# Designing a minibinder against a DUF6894 domain-containing protein

The target is a DUF6894 domain-containing protein from Alphaproteobacteria.

Target sequence: MPRYYFDAYDQSDLTRDEEGIHCDLRSEIQERAIDALPDMARDALPNGPNHDFRIQVRDESDRVVFRATLTLTSEWFEGGPAR

Starting minibinder: MSIATLIVSFTDLEEGEYAEIKIDKDGNILEMIAESYDDDDELYEEIPEDFLKIAKEIVEILNQ

Backbone model:
Amino acid sequence: MPRYYFDAYDQSDLTRDEEGIHCDLRSEIQERAIDALPDMARDALPNGPNHDFRIQVRDESDRVVFRATLTLTSEWFEGGPAR
Amino acid sequence: MSIATLIVSFTDLEEGEYAEIKIDKDGNILEMIAESYDDDDELYEEIPEDFLKIAKEIVEILNQ
């Protein structure tokens, strides 16, 4: 049974998926990777004028087979948000 | 005044597929690109609706 691992990048912070998920269909891999992006954004945004999220899907041979990214680009005329 | 642009993309490395959607802060789609070099002549005119829903959800977070 094919197993896939969904590594999550929040900017440069990597969270490796060491458990993996069994997927029989390629569409399941794509859907799951893309659906992870809003959850990450909800937890981290707003956080500055630029933010980058990425999900990389690896197979059991540690090869990256799918990548989904979310990039926020914004411009603030007065120095950006304060935290 | 702030200007925000959201770019969501995916790349299928085994099928050679790429898609990108660019959305402004109001949720308007500015640009959609979909390509496949797998000999399908389809540009991806069918960006998954779940993809659009997710992008709009993120825009709402940005506007909070």
């Amino acid at each position: 049974m094919p197993r896939y691992y969904f590594d999550a990048y929040d900017q440069s912070d990597l969270t490796r998926d060491e458990e993996g998920i069994h997927c029989d269909l390629r569409s399941e891999i794509q859907e799951r990777a893309i659906d992870a992006l809003p959850d990450m954004a909800r937890d981290a945004l707003p956080n500055g004028p630029n933010h980058d999220f990425r999900i990389q899907v690896r197979d059991e041979s540690d090869r990256v087979v799918f990548r989904a990214t979310l990039t926020l680009t914004s411009e603030w005329f007065e120095g950006g948000p304060a935290r | 005044m702030s200007i925000a642009t959201l770019i969501v993309s995916f790349t299928d490395l085994e099928e050679g597929e790429y898609a990108e959607i660019k959305i402004d802060k109001d949720g308007n789609i500015l640009e959609m690109i979909a390509e496949s070099y797998d000999d399908d002549d389809e540009l991806y005119e069918e960006i998954p609706e779940d993809f659009l829903k997710i992008a709009k959800e993120i825009v709402e977070i940005l506007n909070q």

All structures and binding changes described here are computed predictions, not laboratory measurements.

## Trial 1: Ser2Leu/Phe10Met

Is the binder's Ser2Leu/Phe10Met variant worth pursuing for binding?

No, it is predicted to bind worse, so the starting design remains the incumbent, the best design so far. In that design, Ser2 rests against target Trp76, while Phe10, on the binder's first strand, nestles among target Ile34, Phe66 and Ala68. A flexible methionine may fill this hydrophobic patch less well than a ring. However, the variant cannot be placed reliably on the target, and either substitution could be responsible.

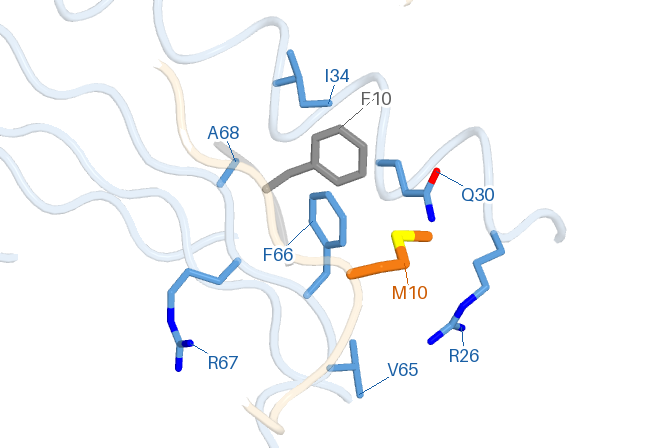
Phe10Met overlaid on the earlier pose, with the old side chain gray, the new one orange and target residues, including Ile34, Phe66 and Ala68, blue. Throughout, dashed lines are the polar contacts of just the one model drawn; only those that persist from model to model count as bonds in the text.

## Trial 2: Phe10Gln/Glu14Leu/Tyr44Asp

Is it true that Phe10Gln/Glu14Leu/Tyr44Asp would impair recognition of the target?

Yes, predicted recognition is severely impaired, and the incumbent stays. With no dependable bound structure, only the old contacts offer clues. Glutamine brings a polar amide to the hydrophobic site of binder Phe10, and leucine cannot keep the salt bridge from binder Glu14 to target Arg26. Tyr44, on the binder's fourth strand, has no consistent target contact to lose.

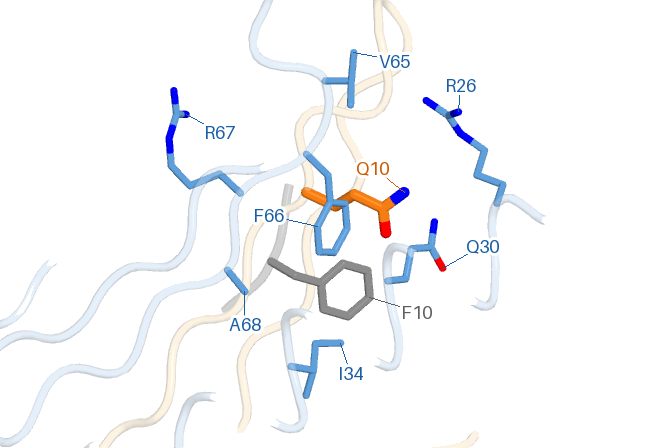
Phe10Gln overlaid on the earlier pose, near target Ile34, Phe66 and Ala68.

## Trial 3: Ile7Thr/Ile54Ala

If the incumbent acquires Ile7Thr/Ile54Ala, which direction would binding move?

Upward, by prediction, and both substitutions are carried forward. Binder position 7 keeps its backbone hydrogen bond to target Thr71. On the binder's helix, Ile54 touches target Ile34, Asp35 and Pro38, whereas alanine reaches only Ile34. Binder Leu62 also loses contact with target Leu45. A smaller residue at 54 may let the helix settle more comfortably, but the contacts do not readily explain the gain.

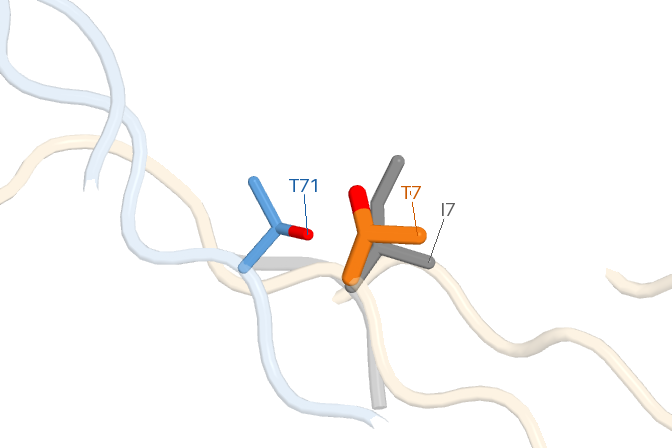
Ile7Thr beside target Thr71.

## Trial 4: Leu13Val/Glu14Tyr

Does Leu13Val/Glu14Tyr offer a route to better binding?

No, modelled binding is far worse, and the pair is dropped. In the incumbent, loop residue Leu13 lies against target Val64 and Val65 and makes a backbone hydrogen bond to Val65, which binder Glu14 also touches. The variant has no trustworthy placement. A shorter, beta-branched valine next to a bulky tyrosine may distort this end of the strand pairing.

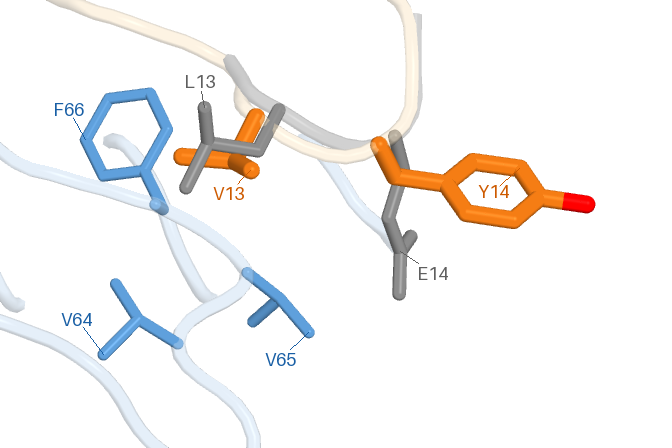
Leu13Val/Glu14Tyr with target Val64, Val65 and Phe66.

## Trial 5: Asp12Asn/Glu15Gln

Would Asp12Asn/Glu15Gln weaken recognition of the target?

Yes, recognition is predicted to weaken, so the incumbent stands. Binder Asp12 forms a salt bridge with target Arg26, hydrogen-bonds to Gln30 and leans on Phe66. Neutral asparagine only grazes target Arg26, Val65 and Phe66. Binder Gln15 gains a hydrogen bond to Arg26, which the old glutamate hardly reaches, but this apparently cannot make up for the lost charge pair.

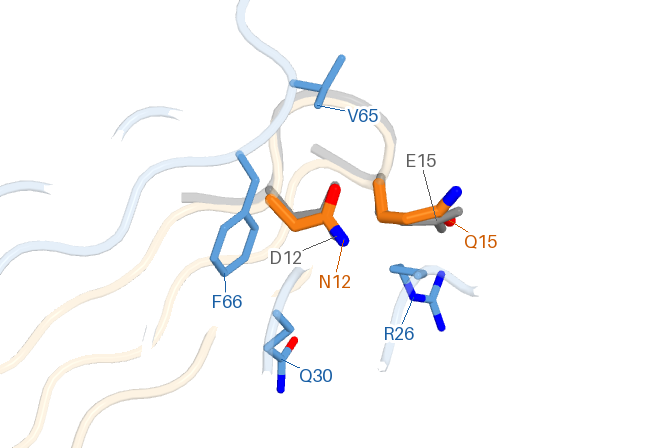
Asp12Asn/Glu15Gln with target Arg26, Gln30, Val65 and Phe66.

## Trial 6: Glu15Phe/Phe51Leu/Ile58Gln

Which way would binding go if the incumbent took on Glu15Phe/Phe51Leu/Ile58Gln?

Sharply downward in the prediction, and none of these is kept. The binder's helix presses Phe51 against target Ile34 and Phe66, and Ile58 against target Leu37, Pro38 and Leu70. Shrinking the first and making the second polar plausibly erodes this hydrophobic face. Binder Glu15 only brushes target Arg26, but without a credible complex its replacement cannot be ruled out as a cause.

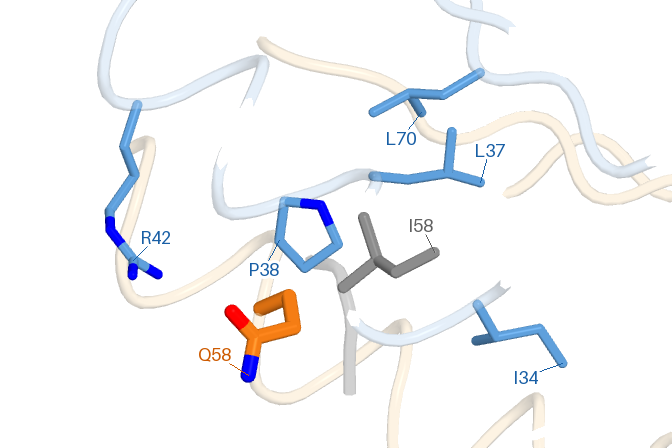
Ile58Gln overlaid on the earlier pose, near target Leu37, Pro38 and Leu70.

## Trial 7: Phe10Leu/Asp12Glu

Is Phe10Leu/Asp12Glu worth taking further?

No, it is expected to bind much worse, and the incumbent is retained. Leucine stays hydrophobic but lacks the ring that meets target Ile34, Phe66 and Ala68. Glutamate stays acidic, but its extra methylene may misalign the charge with target Arg26 and Gln30. The variant's placement is uncertain, though the result suggests that shape matters at one or both sites.

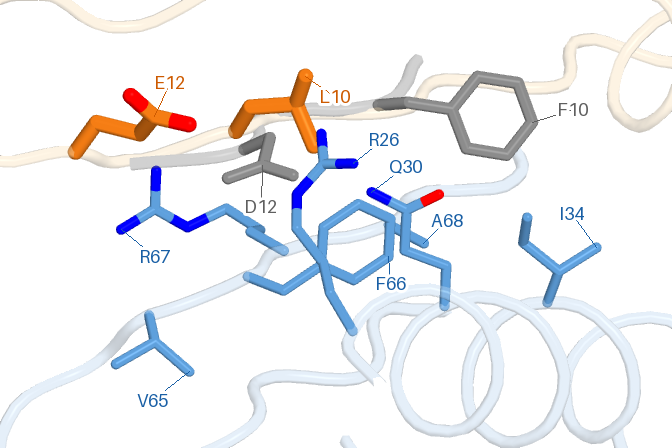
Phe10Leu/Asp12Glu overlaid on the earlier pose, near target Arg26, Gln30, Ile34 and Phe66.

## Trial 8: Asp12Ser/Leu62Glu

Is it fair to say that Asp12Ser/Leu62Glu would impair recognition?

Yes, computed recognition suffers greatly, and the incumbent holds. Serine cannot replace the salt bridge from binder Asp12 to target Arg26. Near the end of the binder's helix, glutamate puts a charge where Leu62 meets target Leu72. Either change could be costly, and no reliable bound model emerges to separate them.

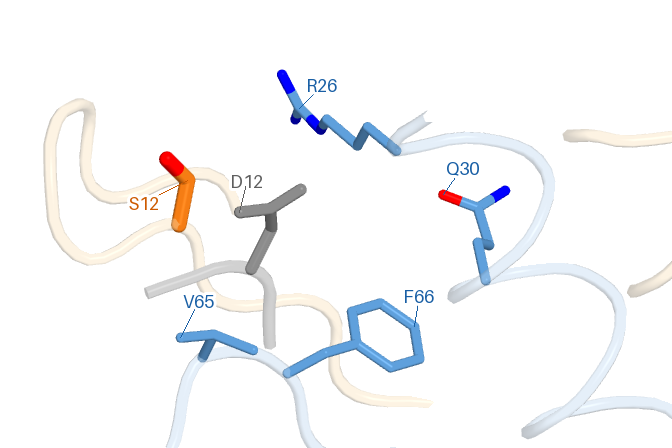
Asp12Ser with target Arg26, Gln30, Val65 and Phe66.

## Trial 9: Leu13Tyr/Phe51Met

Suppose the incumbent acquires Leu13Tyr/Phe51Met. Where would binding move?

Probably nowhere; the prediction stays about flat, and the incumbent remains. Binder Tyr13 keeps leucine's contacts, extends to target Phe66 and Arg67, and hydrogen-bonds to Arg67. Binder Met51, however, only skims target Ile34, where phenylalanine engages both Ile34 and Phe66. Some packing appears elsewhere, while binder Asp12 loses its hydrogen bond to target Gln30. The gains and losses may cancel.

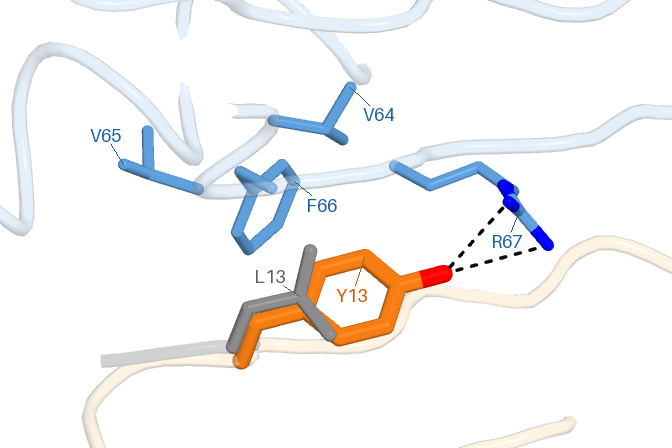
Leu13Tyr with target Val64, Val65, Phe66 and Arg67.

## Trial 10: Ser2Asn/Leu13Phe/Ile61Thr

Is Ser2Asn/Leu13Phe/Ile61Thr worth pursuing for binding?

Yes, it is predicted to bind better and becomes the incumbent. Like tyrosine, binder Phe13 spreads beyond target Val64 and Val65 to Phe66 and Arg67, suggesting that a broad ring suits this strand surface. Binder Asn2 makes a backbone hydrogen bond to target Glu75 and touches Phe77, where the preceding incumbent's serine only grazes target Ser74 and Glu75.

Binder Thr61 keeps target Pro38 but gives up Arg42, and binder Asp12 stops leaning on target Phe66. No single substitution can be given the credit.

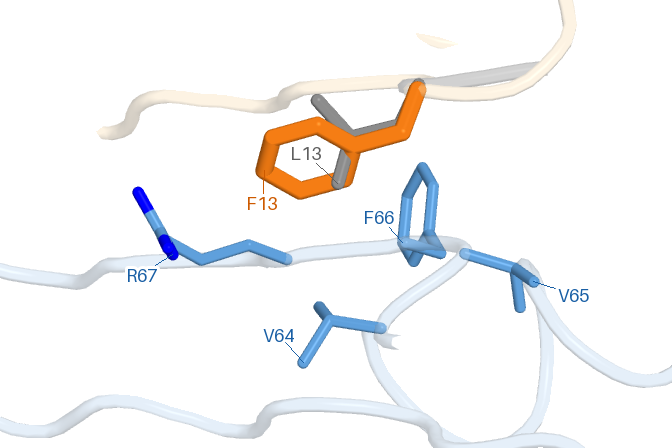
Leu13Phe with target Val64, Val65, Phe66 and Arg67.

## Trial 11: Asn2His/Asp12Glu/Ala54Trp

Is it true that Asn2His/Asp12Glu/Ala54Trp would harm recognition?

Yes, the predicted loss is large, and the incumbent is unchanged. The variant finds no convincing position on the target. Tryptophan may crowd target Ile34 where binder Ala54 fits, and glutamate again lengthens the side chain that engages target Arg26 and Gln30. Histidine could also disturb the backbone bond between binder position 2 and target Glu75.

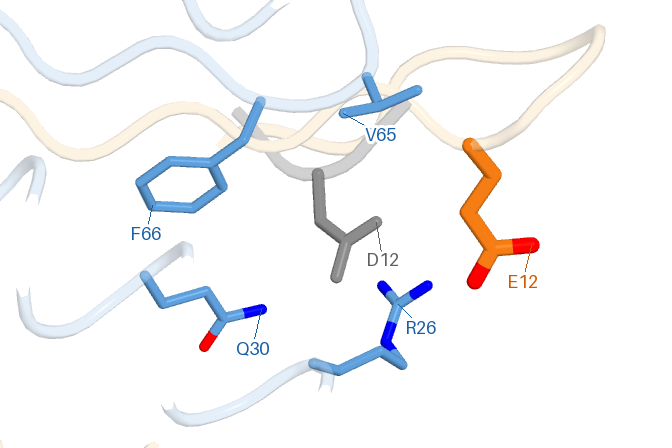
Asp12Glu overlaid on the earlier pose, near target Arg26 and Gln30.

## Trial 12: Met1Ser/Thr7Val

In which direction would Met1Ser/Thr7Val shift binding?

Upward, according to the prediction, and both substitutions join the incumbent. Binder position 1 has no lasting target contact before or after, and position 7 keeps its backbone bond to target Thr71. Elsewhere, binder Asn2 gains packing and a hydrogen bond with target Glu75, and binder Ala4 meets target Trp76 but loses its backbone bond to Thr73. Some helix contacts also lapse. Valine's preference for strands might help, though the contacts at the substituted positions do not explain the gain.

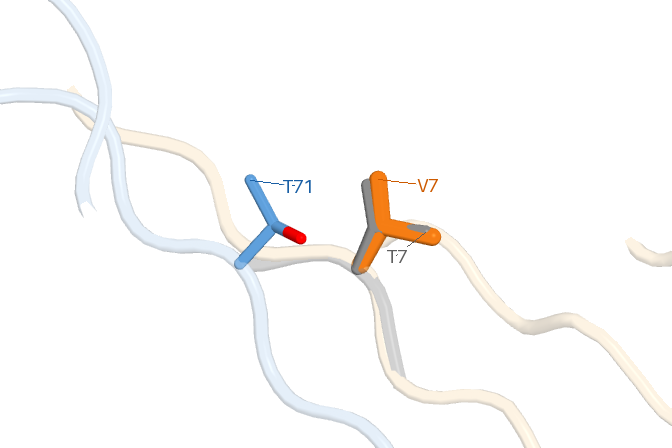
Thr7Val beside target Thr71.

## Trial 13: Asn2Leu/Val8Leu

Does Asn2Leu/Val8Leu merit keeping?

No, its computed binding is far worse, so the incumbent stays. Binder Leu2 lies against target Ser74 and Trp76 and forfeits asparagine's hydrogen bond to Glu75. Binder position 8 touches target Leu70 either way. New backbone bonds form at the binder's N-terminus, but its Ala4 and Leu6 both lose target Trp76, so the rearrangement may cost more than it returns.

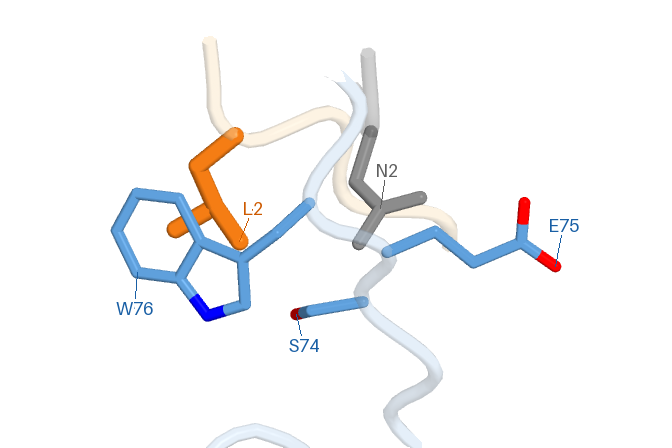
Asn2Leu with target Ser74, Glu75 and Trp76.

## Trial 14: Ala4Lys/Val8Leu/Glu15Thr

Would recognition be impaired by Ala4Lys/Val8Leu/Glu15Thr?

Yes, it is expected to decline, and the variant is set aside. Binder Lys4 trades alanine's packing against target Glu75 and Trp76 for a backbone bond to Thr73, forming no salt bridge with Glu75. Binder Asn2 also loses its hold on that glutamate. Binder Leu8 still meets target Leu70, and position 15 remains without a steady partner. The disturbed N-terminus is a plausible cause, but so is Val8Leu, which this variant shares with the previous one.

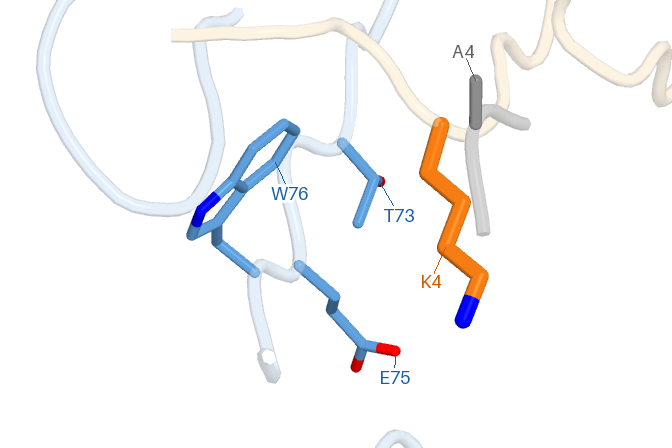
Ala4Lys with target Thr73, Glu75 and Trp76.

## Trial 15: Leu6Phe/Phe13Met/Leu62Tyr

If Leu6Phe/Phe13Met/Leu62Tyr enters the incumbent, how would binding respond?

It is predicted to fall, and the incumbent stands. Binder Phe6 keeps target Leu70 and Leu72 but loses Trp76, while binder Met13 loses target Phe66. Binder position 62 moves from target Pro38 and Trp76 to Leu45 and Leu72. The whole binder shifts, and its Asn2 and Ala4 leave target Glu75. The larger rings may force this movement, although neither is tested alone.

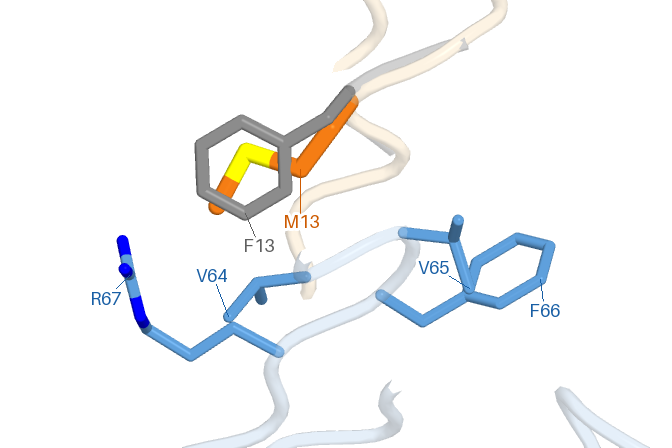
Phe13Met with target Val64, Val65, Phe66 and Arg67.

## Trial 16: Asn2Leu/Ile3Tyr

Is the Asn2Leu/Ile3Tyr variant worth pursuing?

No, it is modelled to bind far worse and is not adopted. Binder Leu2 touches target Ser74 in place of Glu75. Binder Tyr3 gains a backbone bond to target Thr73, which isoleucine merely brushes, but binder Thr5 loses a hydrogen bond there, and binder Ala4 leaves target Glu75 and Trp76. Every variant with Leu2 fares worse, which points to leucine being a poor fit without proving it.

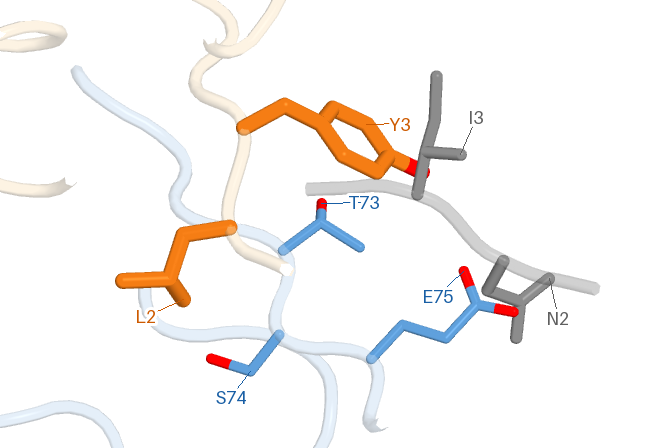
Asn2Leu/Ile3Tyr near target Thr73, Ser74 and Glu75, with the old binder overlaid on the new pose.

## What this target wants from a binder

The overall best design comes from trial 12 and carries Met1Ser/Ser2Asn/Ile7Val/Leu13Phe/Ile54Ala/Ile61Thr relative to the start. It is predicted to bind far better than the starting design, with a confidently modelled interface.

Final sequence: SNIATLVVSFTDFEEGEYAEIKIDKDGNILEMIAESYDDDDELYEEIPEDFLKAAKEIVETLNQ

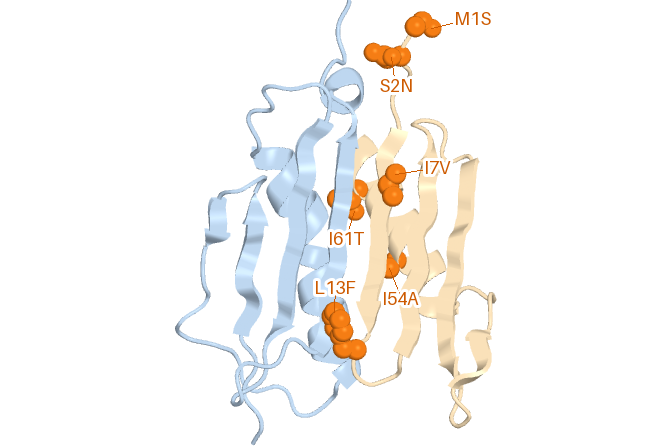
The final complex, with the target pale blue, the binder pale orange and side chains that differ from the start as orange spheres.

The predictions favor a binder whose residues 5 to 13 pair, backbone to backbone, with the target strand from Thr73 to Val65. Along that stretch they favor Leu6 and Val8 against target Leu70, Phe10 among target Ile34, Phe66 and Ala68, and the short, acidic Asp12 facing target Arg26 and Gln30. An aromatic ring at binder position 13 covers target Val64 through Arg67. At the other end, the binder's polar Asn2 and small Ala4 suit the surface around target Glu75 and Trp76.

On the binder's helix, the predictions favor hydrophobic Phe51, Ile58 and Leu62 with a small Ala54, together covering target Ile34, Pro38, Phe66, Leu70 and Trp76.

They disfavor variants that replace binder Phe10 or Asp12, put leucine at 2 or 8, add bulk at 4, 6 or 54, or bring polar side chains to 58 or 62. Because every trial combines substitutions, each of these preferences remains an inference.